Biochemist: The target is an HMA domain-containing protein from Bacteroidota: MKKNYELQGMSCAGCVNTVKNVLLQLPGIEDAEIHLHPQSALLTMSEPIDIGELQDQLNKVGNYMIKEVVFQYSKSKIR

The starting antibody Fv, numbered sequentially along each chain, is: VH: QVQLQQSGAELARPGASVKLSCKASGYTFTKYFMNWVKQRTGQGLEWIGEIYPGSGRAYYNEKFKGKATLTADKSSSTAYMQLSSLTSEDSAVYFCTRLPLSPGNPGLDLDYWGQGTLVTVSA VL: QAVVTQESALTTSPGETVTLTCRSSTGAVTDGHFANWVQEKPDHLFTGLIGGTNNRLPGVPARFSGSLIGDKAALTITGAQTEDEAIYFCALRVGTYQVFGGGTKLTVL

Predicted structure:
């Protein structure tokens, strides 16, 4: 399944690769698309992953924040 | 400056539990993962798991699920590992060790190590 | 389940260059394994040396360097000294696991 997340704390293109690589270490994440504008992650997951686990993983590499996107964002992003 | 001070040796009987401690100083305890490692006599090192004290969430090597329980007390900057249902296979030296932060290069090594705690399980 | 393999023992002499290697059963070692090296001296004195394949930790002597050579991670000691006699462990991050090698006992004669 694909799920969209809001990210905060990325300041450069190097941050994109770091965040992508550390999230891909988690079992169950098959793909990660990390964007700067707006800061977001589209994760392809084989099973649901708790947001706290995603946050802990990011905490290994810096002060990045990850939040679930509320329903109104998903309707506009799908296009 | 960074120090990890582990609790003293444990002598236990089969079936008992022991709780080991690792007191951290010289850094912000809640910002670094704490890892636990097992070393049996004449054997290499085994990774048991890690805990992020900021969240209190622990992650385990599958081999040690049900055997080890990792916790952290933010107020005392102390990480704990409880070993349950002890057998002779649990006799080893146990270490806590810190995972450093490394923006742009995640997964840098376990930089600081505690002195180790000897656990002896005997009938 | 990954197995990490190191030479069991190596012997060198003061001033010589020696290279310790670290191999994974799952395939070639890459930067994505975040190879790290730890030194153990008598009475369980563990000291981190190298992380992220090649990053020397603060205070570690410049004679220690890390690299990838072929399909393996490597720790090179350029100009070995008698105090370098120790056991050296490598570890690889495979998924969320830290997987340790069996350790290499280095003798400096």
């Amino acid at each position: 399944m694909k799920k969209n997340y809001e990210l905060q704390g990325m300041s450069c293109a190097g941050c994109v690769n770091t965040v992508k690589n550390v999230l891909l270490q988690l079992p169950g994440i098959e793909d990660a698309e990390i964007h700067l504008h707006p800061q977001s992650a589209l994760l392809t997951m084989s099973e649901p992953i708790d947001i706290g686990e995603l946050q802990d993983q990011l905490n290994k590499v810096g002060n990045y924040m990850i939040k679930e996107v509320v329903f109104q964002y998903s309707k506009s992003k799908i296009r | 400056q960074v120090q990890l001070q582990q609790s003293g040796a444990e002598l236990a009987r089969p079936g008992a539990s022991v709780k080991l401690s690792c007191k951290a100083s010289g850094y912000t305890f809640t910002k670094y993962f704490m890892n636990w490692v097992k070393q049996r006599t004449g054997q290499g090192l085994e990774w048991i798991g890690e805990i992020y004290p900021g969240s209190g969430r622990a992650y385990y090597n599958e081999k040690f699920k049900g055997k080890a329980t990792l916790t952290a007390d933010k107020s005392s900057s102390t990480a704990y590992m409880q070993l349950s249902s002890l057998t002779s296979e649990d006799s080893a030296v146990y270490f806590c060790t810190r995972l450093p932060l490394s923006p742009g290069n995640p997964g840098l090594d376990l930089d600081y190590w505690g002195q180790g705690t000897l656990v002896t399980v005997s009938a | 389940q990954a197995v990490v393999t190191q030479e069991s023992a190596l012997t060198t002499s003061p001033g010589e260059t020696v290279t310790l290697t670290c191999r994974s059963s799952t395939g070639a070692v890459t930067d994505g394994h975040f190879a790290n090296w730890v030194q153990e001296k008598p009475d369980h004195l563990f000291t981190g040396l190298i992380g992220g394949t090649n990053n020397r930790l603060p205070g570690v002597p410049a004679r220690f360097s890390g690299s990838l050579i072929g399909d393996k991670a490597a720790l090179t000691i350029t100009g070995a000294q008698t105090e370098d006699e120790a056991i050296y462990f490598c570890a690889l991050r495979v998924g969320t696991y830290q997987v340790f090698g069996g350790g290499t006992k280095l003798t400096v004669l």

Structural biologist: All structures and binding outcomes here are computed predictions, not measurements.

Biochemist: The first trial is heavy Lys31→Thr + light Phe34→Leu. Is this variant predicted to be the better binder?

Structural biologist: Heavy Lys31 has no stable contact with the target, and light Phe34 only grazes target Gln25. The variant is predicted to be worse, so the starting design remains the template, our best so far. No reliable binding pose emerges. The light-chain ring may matter more than its slight contact suggests, but the two mutations cannot be separated.

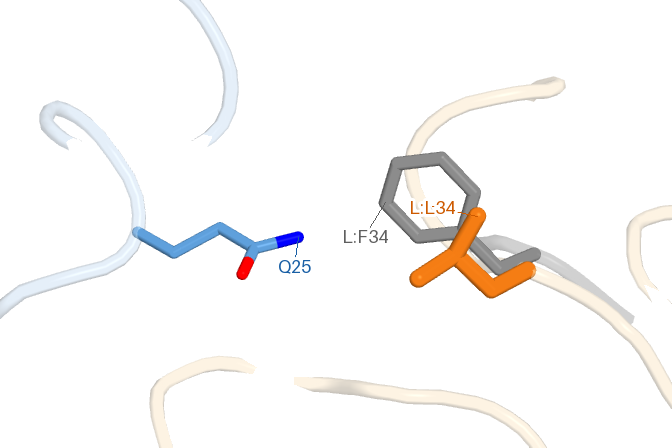
Light Phe34→Leu near target Gln25, overlaid on the template's pose, with the old side chain gray, the new one orange and target residues blue. Dashes in these pictures mark polar contacts in a single prediction; the text follows the consensus of the predictions, so the two can differ.

Biochemist: Does light Arg93→Ala weaken the modelled interaction?

Structural biologist: Light Arg93 sits close to target Lys60, another positive charge. Yes, removing it weakens the predicted interaction and leaves the pose uncertain. Relieving repulsion looks attractive, but the arginine perhaps supports its loop or neighbouring side chains in a way that outweighs that cost.

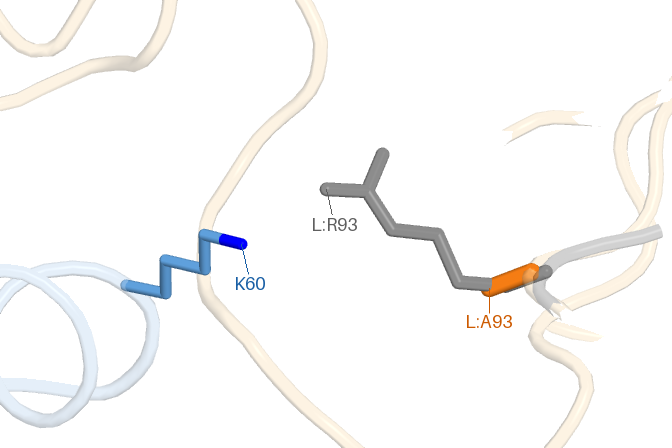
Light Arg93→Ala beside target Lys60, overlaid on the template's pose.

Biochemist: Is heavy Asp109→Asn + light Gly95→Lys expected to favour or disfavour binding?

Structural biologist: Heavy Asp109 makes no lasting target contact, while light Gly95, in CDR-L3, brushes target Gln25. The pair favours predicted binding and becomes the template. Light Lys95 hydrogen-bonds to the backbone of target Leu24, Leu26 and Ile29, and light Thr96 gains a backbone-to-backbone hydrogen bond with target Gln25. Lysine's long reach and positive tip probably suit the carbonyls exposed where a helix ends. Heavy Asn109 still lacks a stable contact, though it could contribute indirectly.

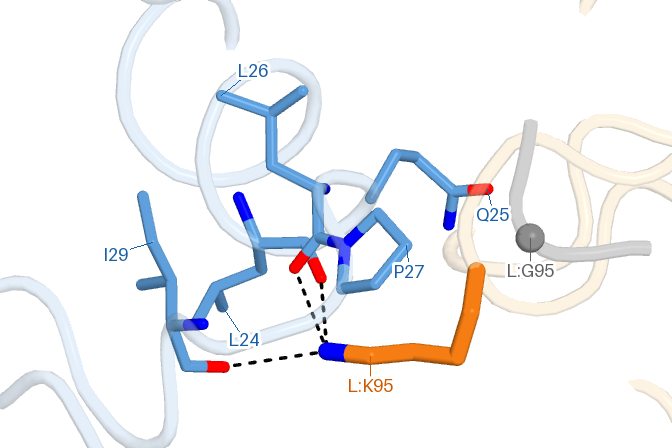
Light Gly95→Lys with target Leu24, Gln25, Leu26, Pro27 and Ile29.

Biochemist: Where does heavy Leu108→Phe stand relative to the template?

Structural biologist: This CDR-H3 leucine rests against target Lys60. The variant falls behind in predicted binding. The ring reaches target Val61 as well as Lys60, and heavy Phe33 picks up target Asn59, so the contacts do not explain the decline.

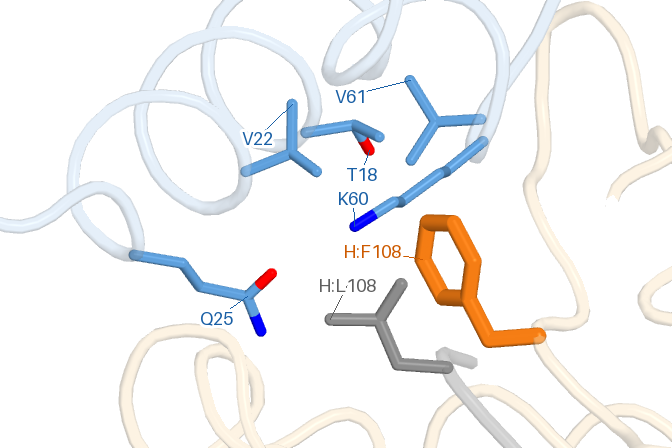
Heavy Leu108→Phe with target Thr18, Val22, Gln25, Lys60 and Val61.

Biochemist: What about light Gly32→Ala? Worth it?

Structural biologist: That CDR-L1 glycine makes a backbone hydrogen bond to target Gln25. Little change in binding is expected, so the template stays. Alanine has no steady contact, and light Thr96 loses its packing against target Leu26, suggesting that neither interaction carries much weight here.

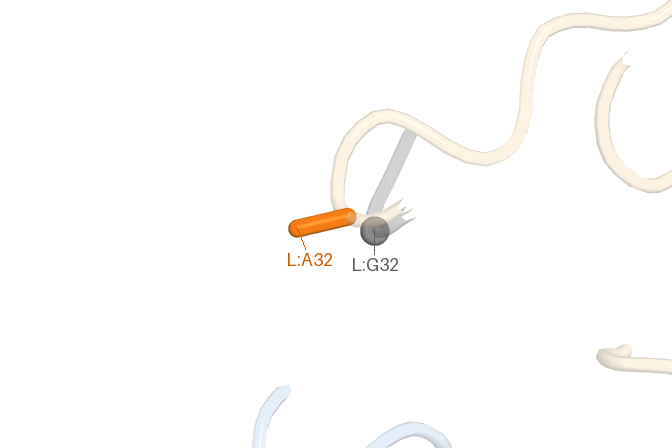
Light Gly32→Ala, with no target residue close enough to draw.

Biochemist: Is heavy Ser55→Asp + heavy Ser102→Thr + heavy Pro103→Ser predicted to bind better?

Structural biologist: Heavy Ser55 hydrogen-bonds to target Asp56. Heavy Ser102 skims target Lys60 and Val61, and heavy Pro103 just reaches that valine. No, it is predicted to be far worse, with no dependable pose. Placing a carboxylate beside target Asp56 plausibly turns a hydrogen bond into repulsion, although the CDR-H3 mutations may share the blame.

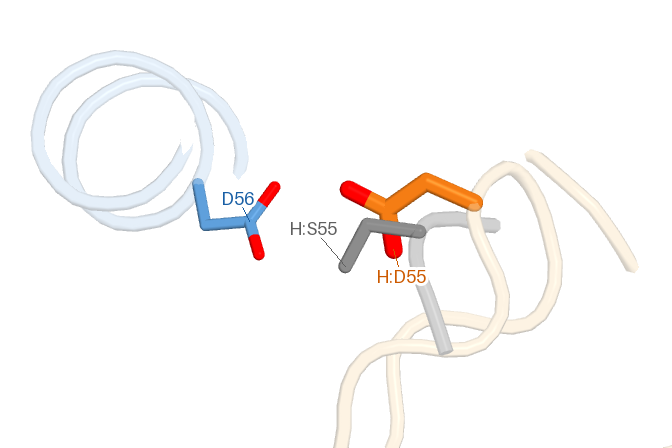
Heavy Ser55→Asp beside target Asp56.

Biochemist: Does heavy Arg57→Tyr + heavy Tyr59→Val weaken the predicted interaction?

Structural biologist: Both lie in CDR-H2. Heavy Arg57 forms salt bridges with target Asp50 and Asp56 and lies against Gly52. Heavy Tyr59 packs against target Glu53 and Asp56, hydrogen-bonding to the latter. Yes, the predicted interaction weakens greatly, and the antibody cannot be placed with confidence. Losing both a positive charge and a well-placed hydroxyl probably leaves this acidic patch poorly matched.

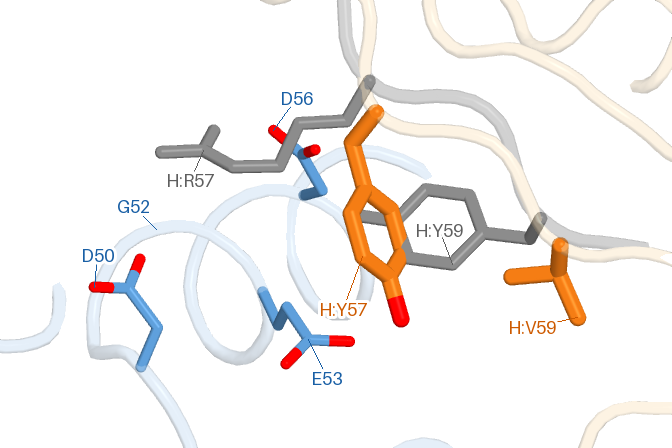
Heavy Arg57→Tyr + heavy Tyr59→Val with target Asp50, Gly52, Glu53 and Asp56, overlaid on the template's pose.

Biochemist: Would heavy Arg57→Lys favour or disfavour binding in the model?

Structural biologist: It replaces the same arginine bridging target Asp50 and Asp56, while keeping the charge. It strongly disfavours predicted binding, and no convincing pose remains. Charge alone therefore seems insufficient. Arginine's broad guanidinium group can donate hydrogen bonds in several directions, and may span two carboxylates better than lysine's single amine.

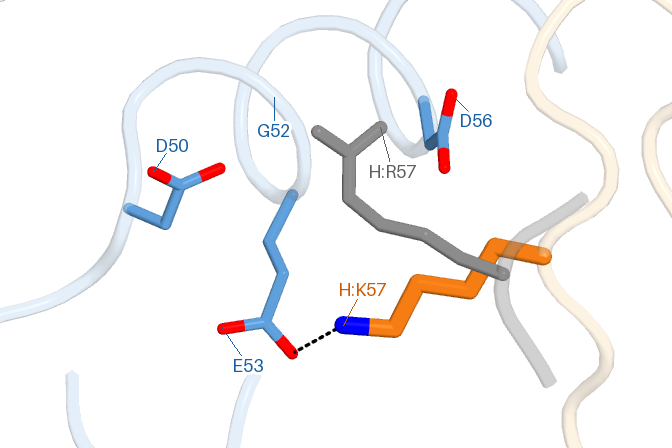
Heavy Arg57→Lys with target Asp50, Gly52, Glu53 and Asp56.

Biochemist: How does heavy Glu50→Gly + heavy Gly104→Lys + heavy Pro106→Ile compare with the template?

Structural biologist: Heavy Glu50 forms a salt bridge with target Lys60. Heavy Gly104 lightly touches target Thr18, Val61 and Tyr64, and heavy Pro106 rests on that threonine. Predicted binding is far behind, without a trustworthy pose. The missing salt bridge is a likely cause, but the bulkier CDR-H3 residues could also interfere.

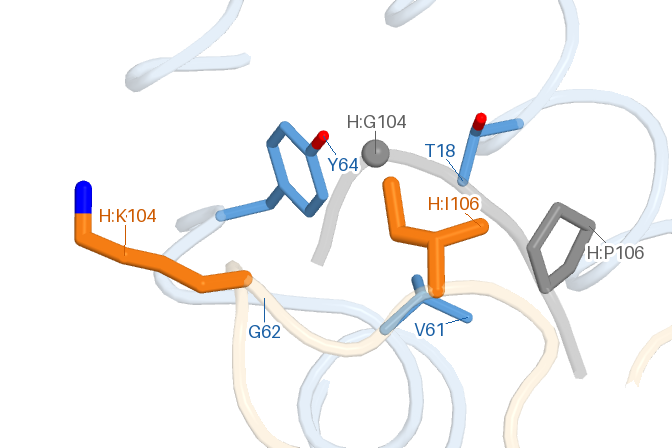
Heavy Pro106→Ile + heavy Gly104→Lys with target Thr18, Val61, Gly62 and Tyr64, overlaid on the template's pose.

Biochemist: Is heavy Pro106→Gly worth making?

Structural biologist: That takes away the ring resting on target Thr18. Not for binding, which is expected to stay about the same, so proline is kept. Glycine only grazes the threonine, while heavy Tyr52 gains a hydrogen bond to target Asn59. The proline's packing appears dispensable.

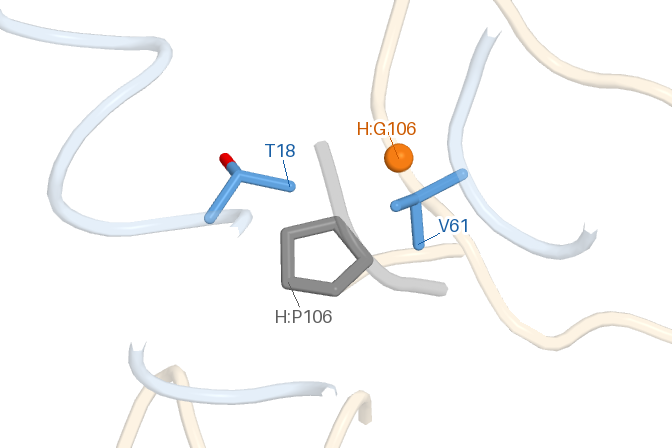
Heavy Pro106→Gly near target Thr18 and Val61.

Biochemist: Is heavy Glu50→Ala predicted to give a better binder?

Structural biologist: This changes only the salt-bridge partner of target Lys60. No, it is predicted to be much worse, and the complex has no well-defined pose. The glutamate probably offsets the lysine's charge within the interface, which could be especially important with light Arg93 nearby.

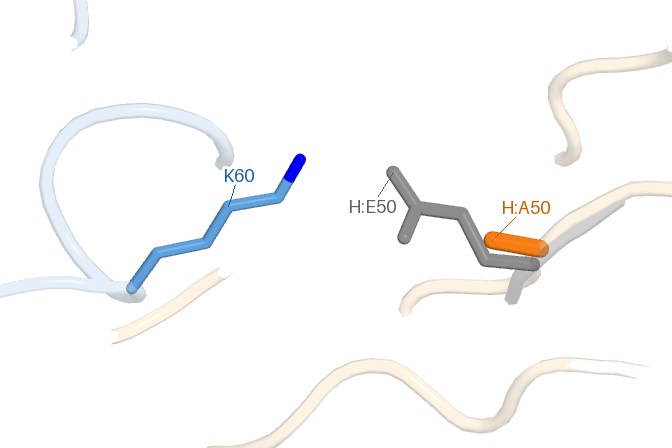
Heavy Glu50→Ala beside target Lys60, overlaid on the template's pose.

Biochemist: Does heavy Phe33→Trp weaken the computed interaction?

Structural biologist: This CDR-H1 phenylalanine lies against target Asp56 and Lys60. No, the predicted interaction tightens, making this the template. Tryptophan keeps both contacts and adds a hydrogen bond to the backbone of target Asp56. Its indole offers an aromatic face plus a donor that phenylalanine lacks, which may explain the gain.

The neighbours adjust too. Heavy Tyr52 hydrogen-bonds to target Asn59, heavy Arg57 shifts its packing from target Gly52 to Glu53, and heavy Tyr59 moves its hydrogen bond from target Asp56 to Glu53. Light Thr96 loses its backbone bond with target Gln25.

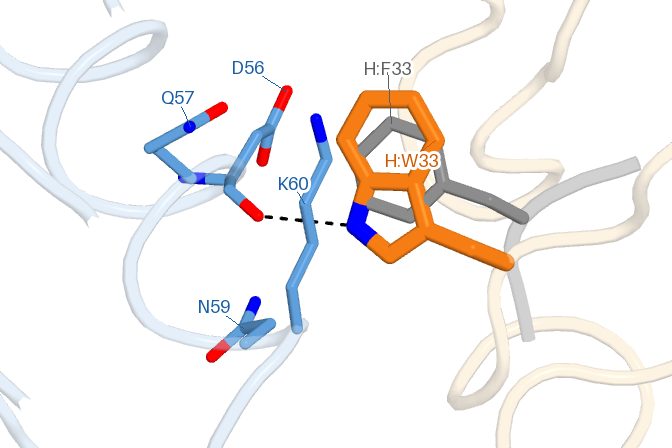
Heavy Phe33→Trp with target Asp56, Gln57, Asn59 and Lys60.

Biochemist: Is light Thr96→Leu predicted to favour or disfavour binding?

Structural biologist: The threonine makes only glancing contact with target Gln25, Leu26 and Pro27. The mutation favours predicted binding and joins the template. Leucine packs against all of them, probably because a longer, nonpolar side chain better fits this fairly hydrophobic stretch where helix gives way to loop.

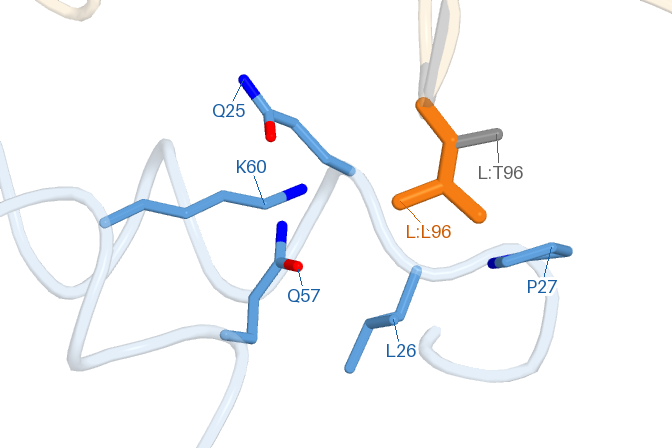
Light Thr96→Leu with target Gln25, Leu26, Pro27, Gln57 and Lys60.

Biochemist: Where does heavy Arg57→Asn + light Lys95→Ser + light Leu96→Lys stand?

Structural biologist: In the template, heavy Arg57 bridges target Asp50 and Asp56 and contacts Glu53. Light Lys95 bonds to the backbone of target Leu24, and light Leu96 covers target Gln25 through Pro27. The variant is predicted to bind far less well.

Heavy Asn57 manages only a hydrogen bond to target Asp56, light Ser95 brushes target Gln25 and Pro27, and light Lys96 forms a salt bridge with target Glu53. Heavy Tyr59 regains target Asp56, but heavy Trp33 and Tyr52 lose their hydrogen bonds. The new salt bridge apparently cannot repay the combined losses.

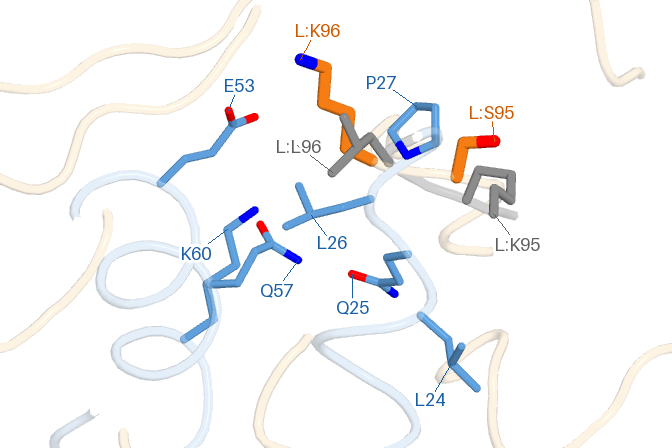
Light Leu96→Lys + light Lys95→Ser with target Leu24 through Pro27, Glu53, Gln57 and Lys60.

Biochemist: Consider heavy Pro100→Ala + heavy Leu108→Phe + light Gly32→Ala. Worth it?

Structural biologist: Heavy Pro100 skims target Lys60, heavy Leu108 packs against target Lys60 and Val61, and light Gly32 grazes target Asn21 and Gln25. Probably, yes: a gain in binding is predicted, and all three enter the template. Heavy Phe108 now contacts target Val22 and Gln25 as well as Lys60 and Val61, spanning both helices. Light Ala32 settles against target Asn21, while heavy Ala100 still hardly touches the target.

Earlier, heavy Leu108→Phe alone was predicted worse and light Gly32→Ala comparable. Removing the proline may let CDR-H3 seat the ring differently, but the template has also changed since then, so no single mutation earns the credit.

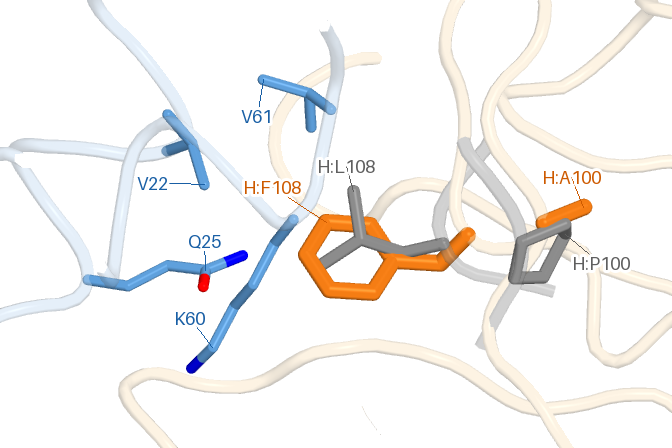
Heavy Leu108→Phe + heavy Pro100→Ala with target Val22, Gln25, Lys60 and Val61.

Biochemist: Is the light Lys95→Asn variant predicted to be the better binder?

Structural biologist: The lysine donates a hydrogen bond to the backbone of target Leu24. No, the variant is predicted to be far worse. Asparagine merely brushes target Gln25. Elsewhere, heavy Arg57 gains packing, but heavy Tyr52 loses target Asp56 and heavy Tyr59 its bond to target Glu53. Asparagine can donate hydrogen bonds too, so lysine's length, charge or both seem to be what counts.

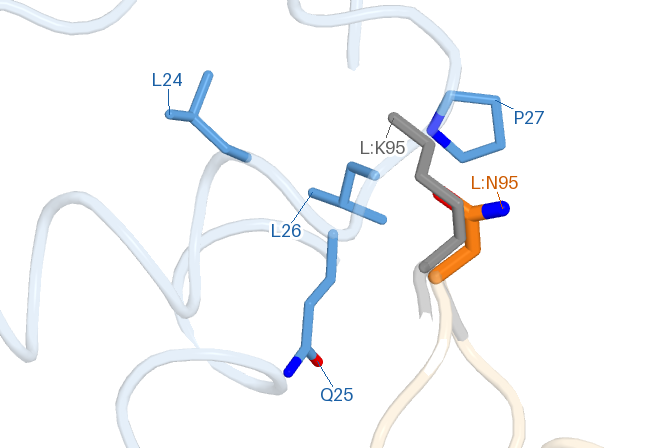
Light Lys95→Asn with target Leu24, Gln25, Leu26 and Pro27.

Biochemist: Does heavy Glu50→Trp + heavy Leu99→Gly + light Asp31→Thr weaken the modelled interaction?

Structural biologist: Heavy Glu50 pairs with target Lys60, heavy Leu99 packs against that same lysine, and light Asp31 just reaches target Asn21. Yes, the predicted interaction weakens sharply, leaving no reliable pose. Stripping the lysine of its countercharge and some packing is the likely reason, consistent with the other heavy Glu50 replacements, though this trial isolates nothing.

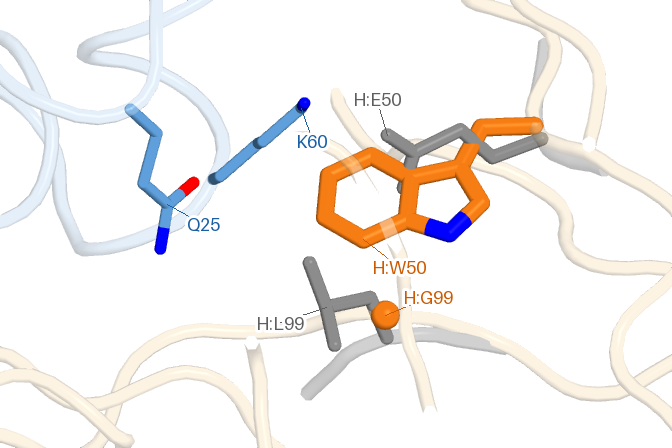
Heavy Glu50→Trp + heavy Leu99→Gly with target Gln25 and Lys60, overlaid on the template's pose.

Biochemist: Is heavy Trp33→Glu + light Leu96→Lys expected to favour or disfavour binding?

Structural biologist: Heavy Trp33 lies against target Asp56 and Lys60 and bonds to the aspartate's backbone, while light Leu96 rests on target Gln25 and Pro27. The pair strongly disfavours predicted binding, and the pose is unresolved. Both mutations trade packing surface for charge, and the glutamate may also repel target Asp56. Their separate shares are unknown.

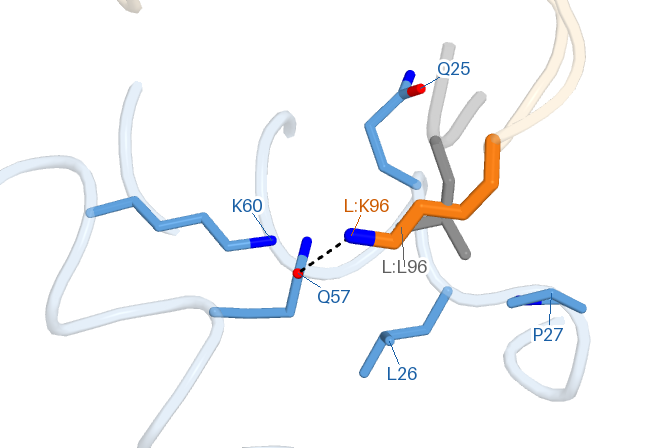
Light Leu96→Lys with target Gln25, Leu26, Pro27, Gln57 and Lys60.

Biochemist: Which design comes out best overall?

Structural biologist: The one carrying heavy Phe33→Trp + heavy Pro100→Ala + heavy Leu108→Phe + heavy Asp109→Asn + light Gly32→Ala + light Gly95→Lys + light Thr96→Leu. It is predicted to bind far better than the start, with a confidently modelled interface.

Its sequence is: VH: QVQLQQSGAELARPGASVKLSCKASGYTFTKYWMNWVKQRTGQGLEWIGEIYPGSGRAYYNEKFKGKATLTADKSSSTAYMQLSSLTSEDSAVYFCTRLALSPGNPGFNLDYWGQGTLVTVSA VL: QAVVTQESALTTSPGETVTLTCRSSTGAVTDAHFANWVQEKPDHLFTGLIGGTNNRLPGVPARFSGSLIGDKAALTITGAQTEDEAIYFCALRVKLYQVFGGGTKLTVL

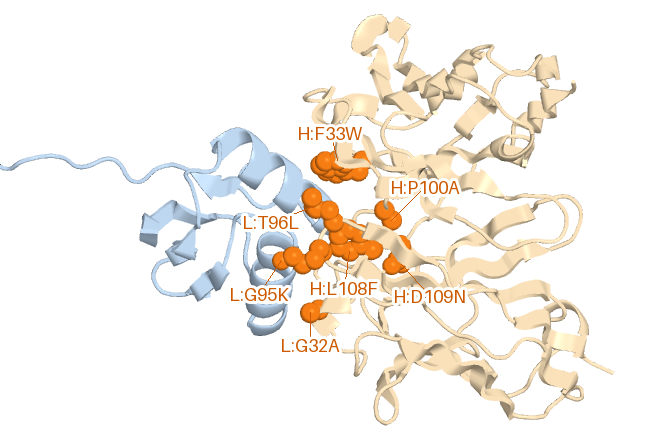
The whole final complex, with the target pale blue, the binder pale orange and side chains that differ from the start as orange spheres.

Biochemist: So what does this target want from a binder?

Structural biologist: The predictions favour precise charge pairing: glutamate at heavy 50 for target Lys60, and arginine at heavy 57 for target Asp50 and Asp56. Tryptophan at heavy 33 supplies aromatic packing and a backbone hydrogen bond, with heavy Tyr52, Ser55 and Tyr59 making polar contacts nearby.

At the end of the other helix, they favour a long, positive donor at light 95, lysine reaching the backbone of target Leu24, and a nonpolar leucine at light 96 against target Gln25 and Pro27. Heavy Phe108 can span the helices, but is favoured only alongside the accompanying mutations.

They argue against removing either salt-bridging residue, substituting even lysine for heavy Arg57, shortening light Lys95, or trimming light Arg93 merely because it faces a like charge. Acidic side chains next to target Asp56 also look best avoided, though that evidence comes only from combined mutations.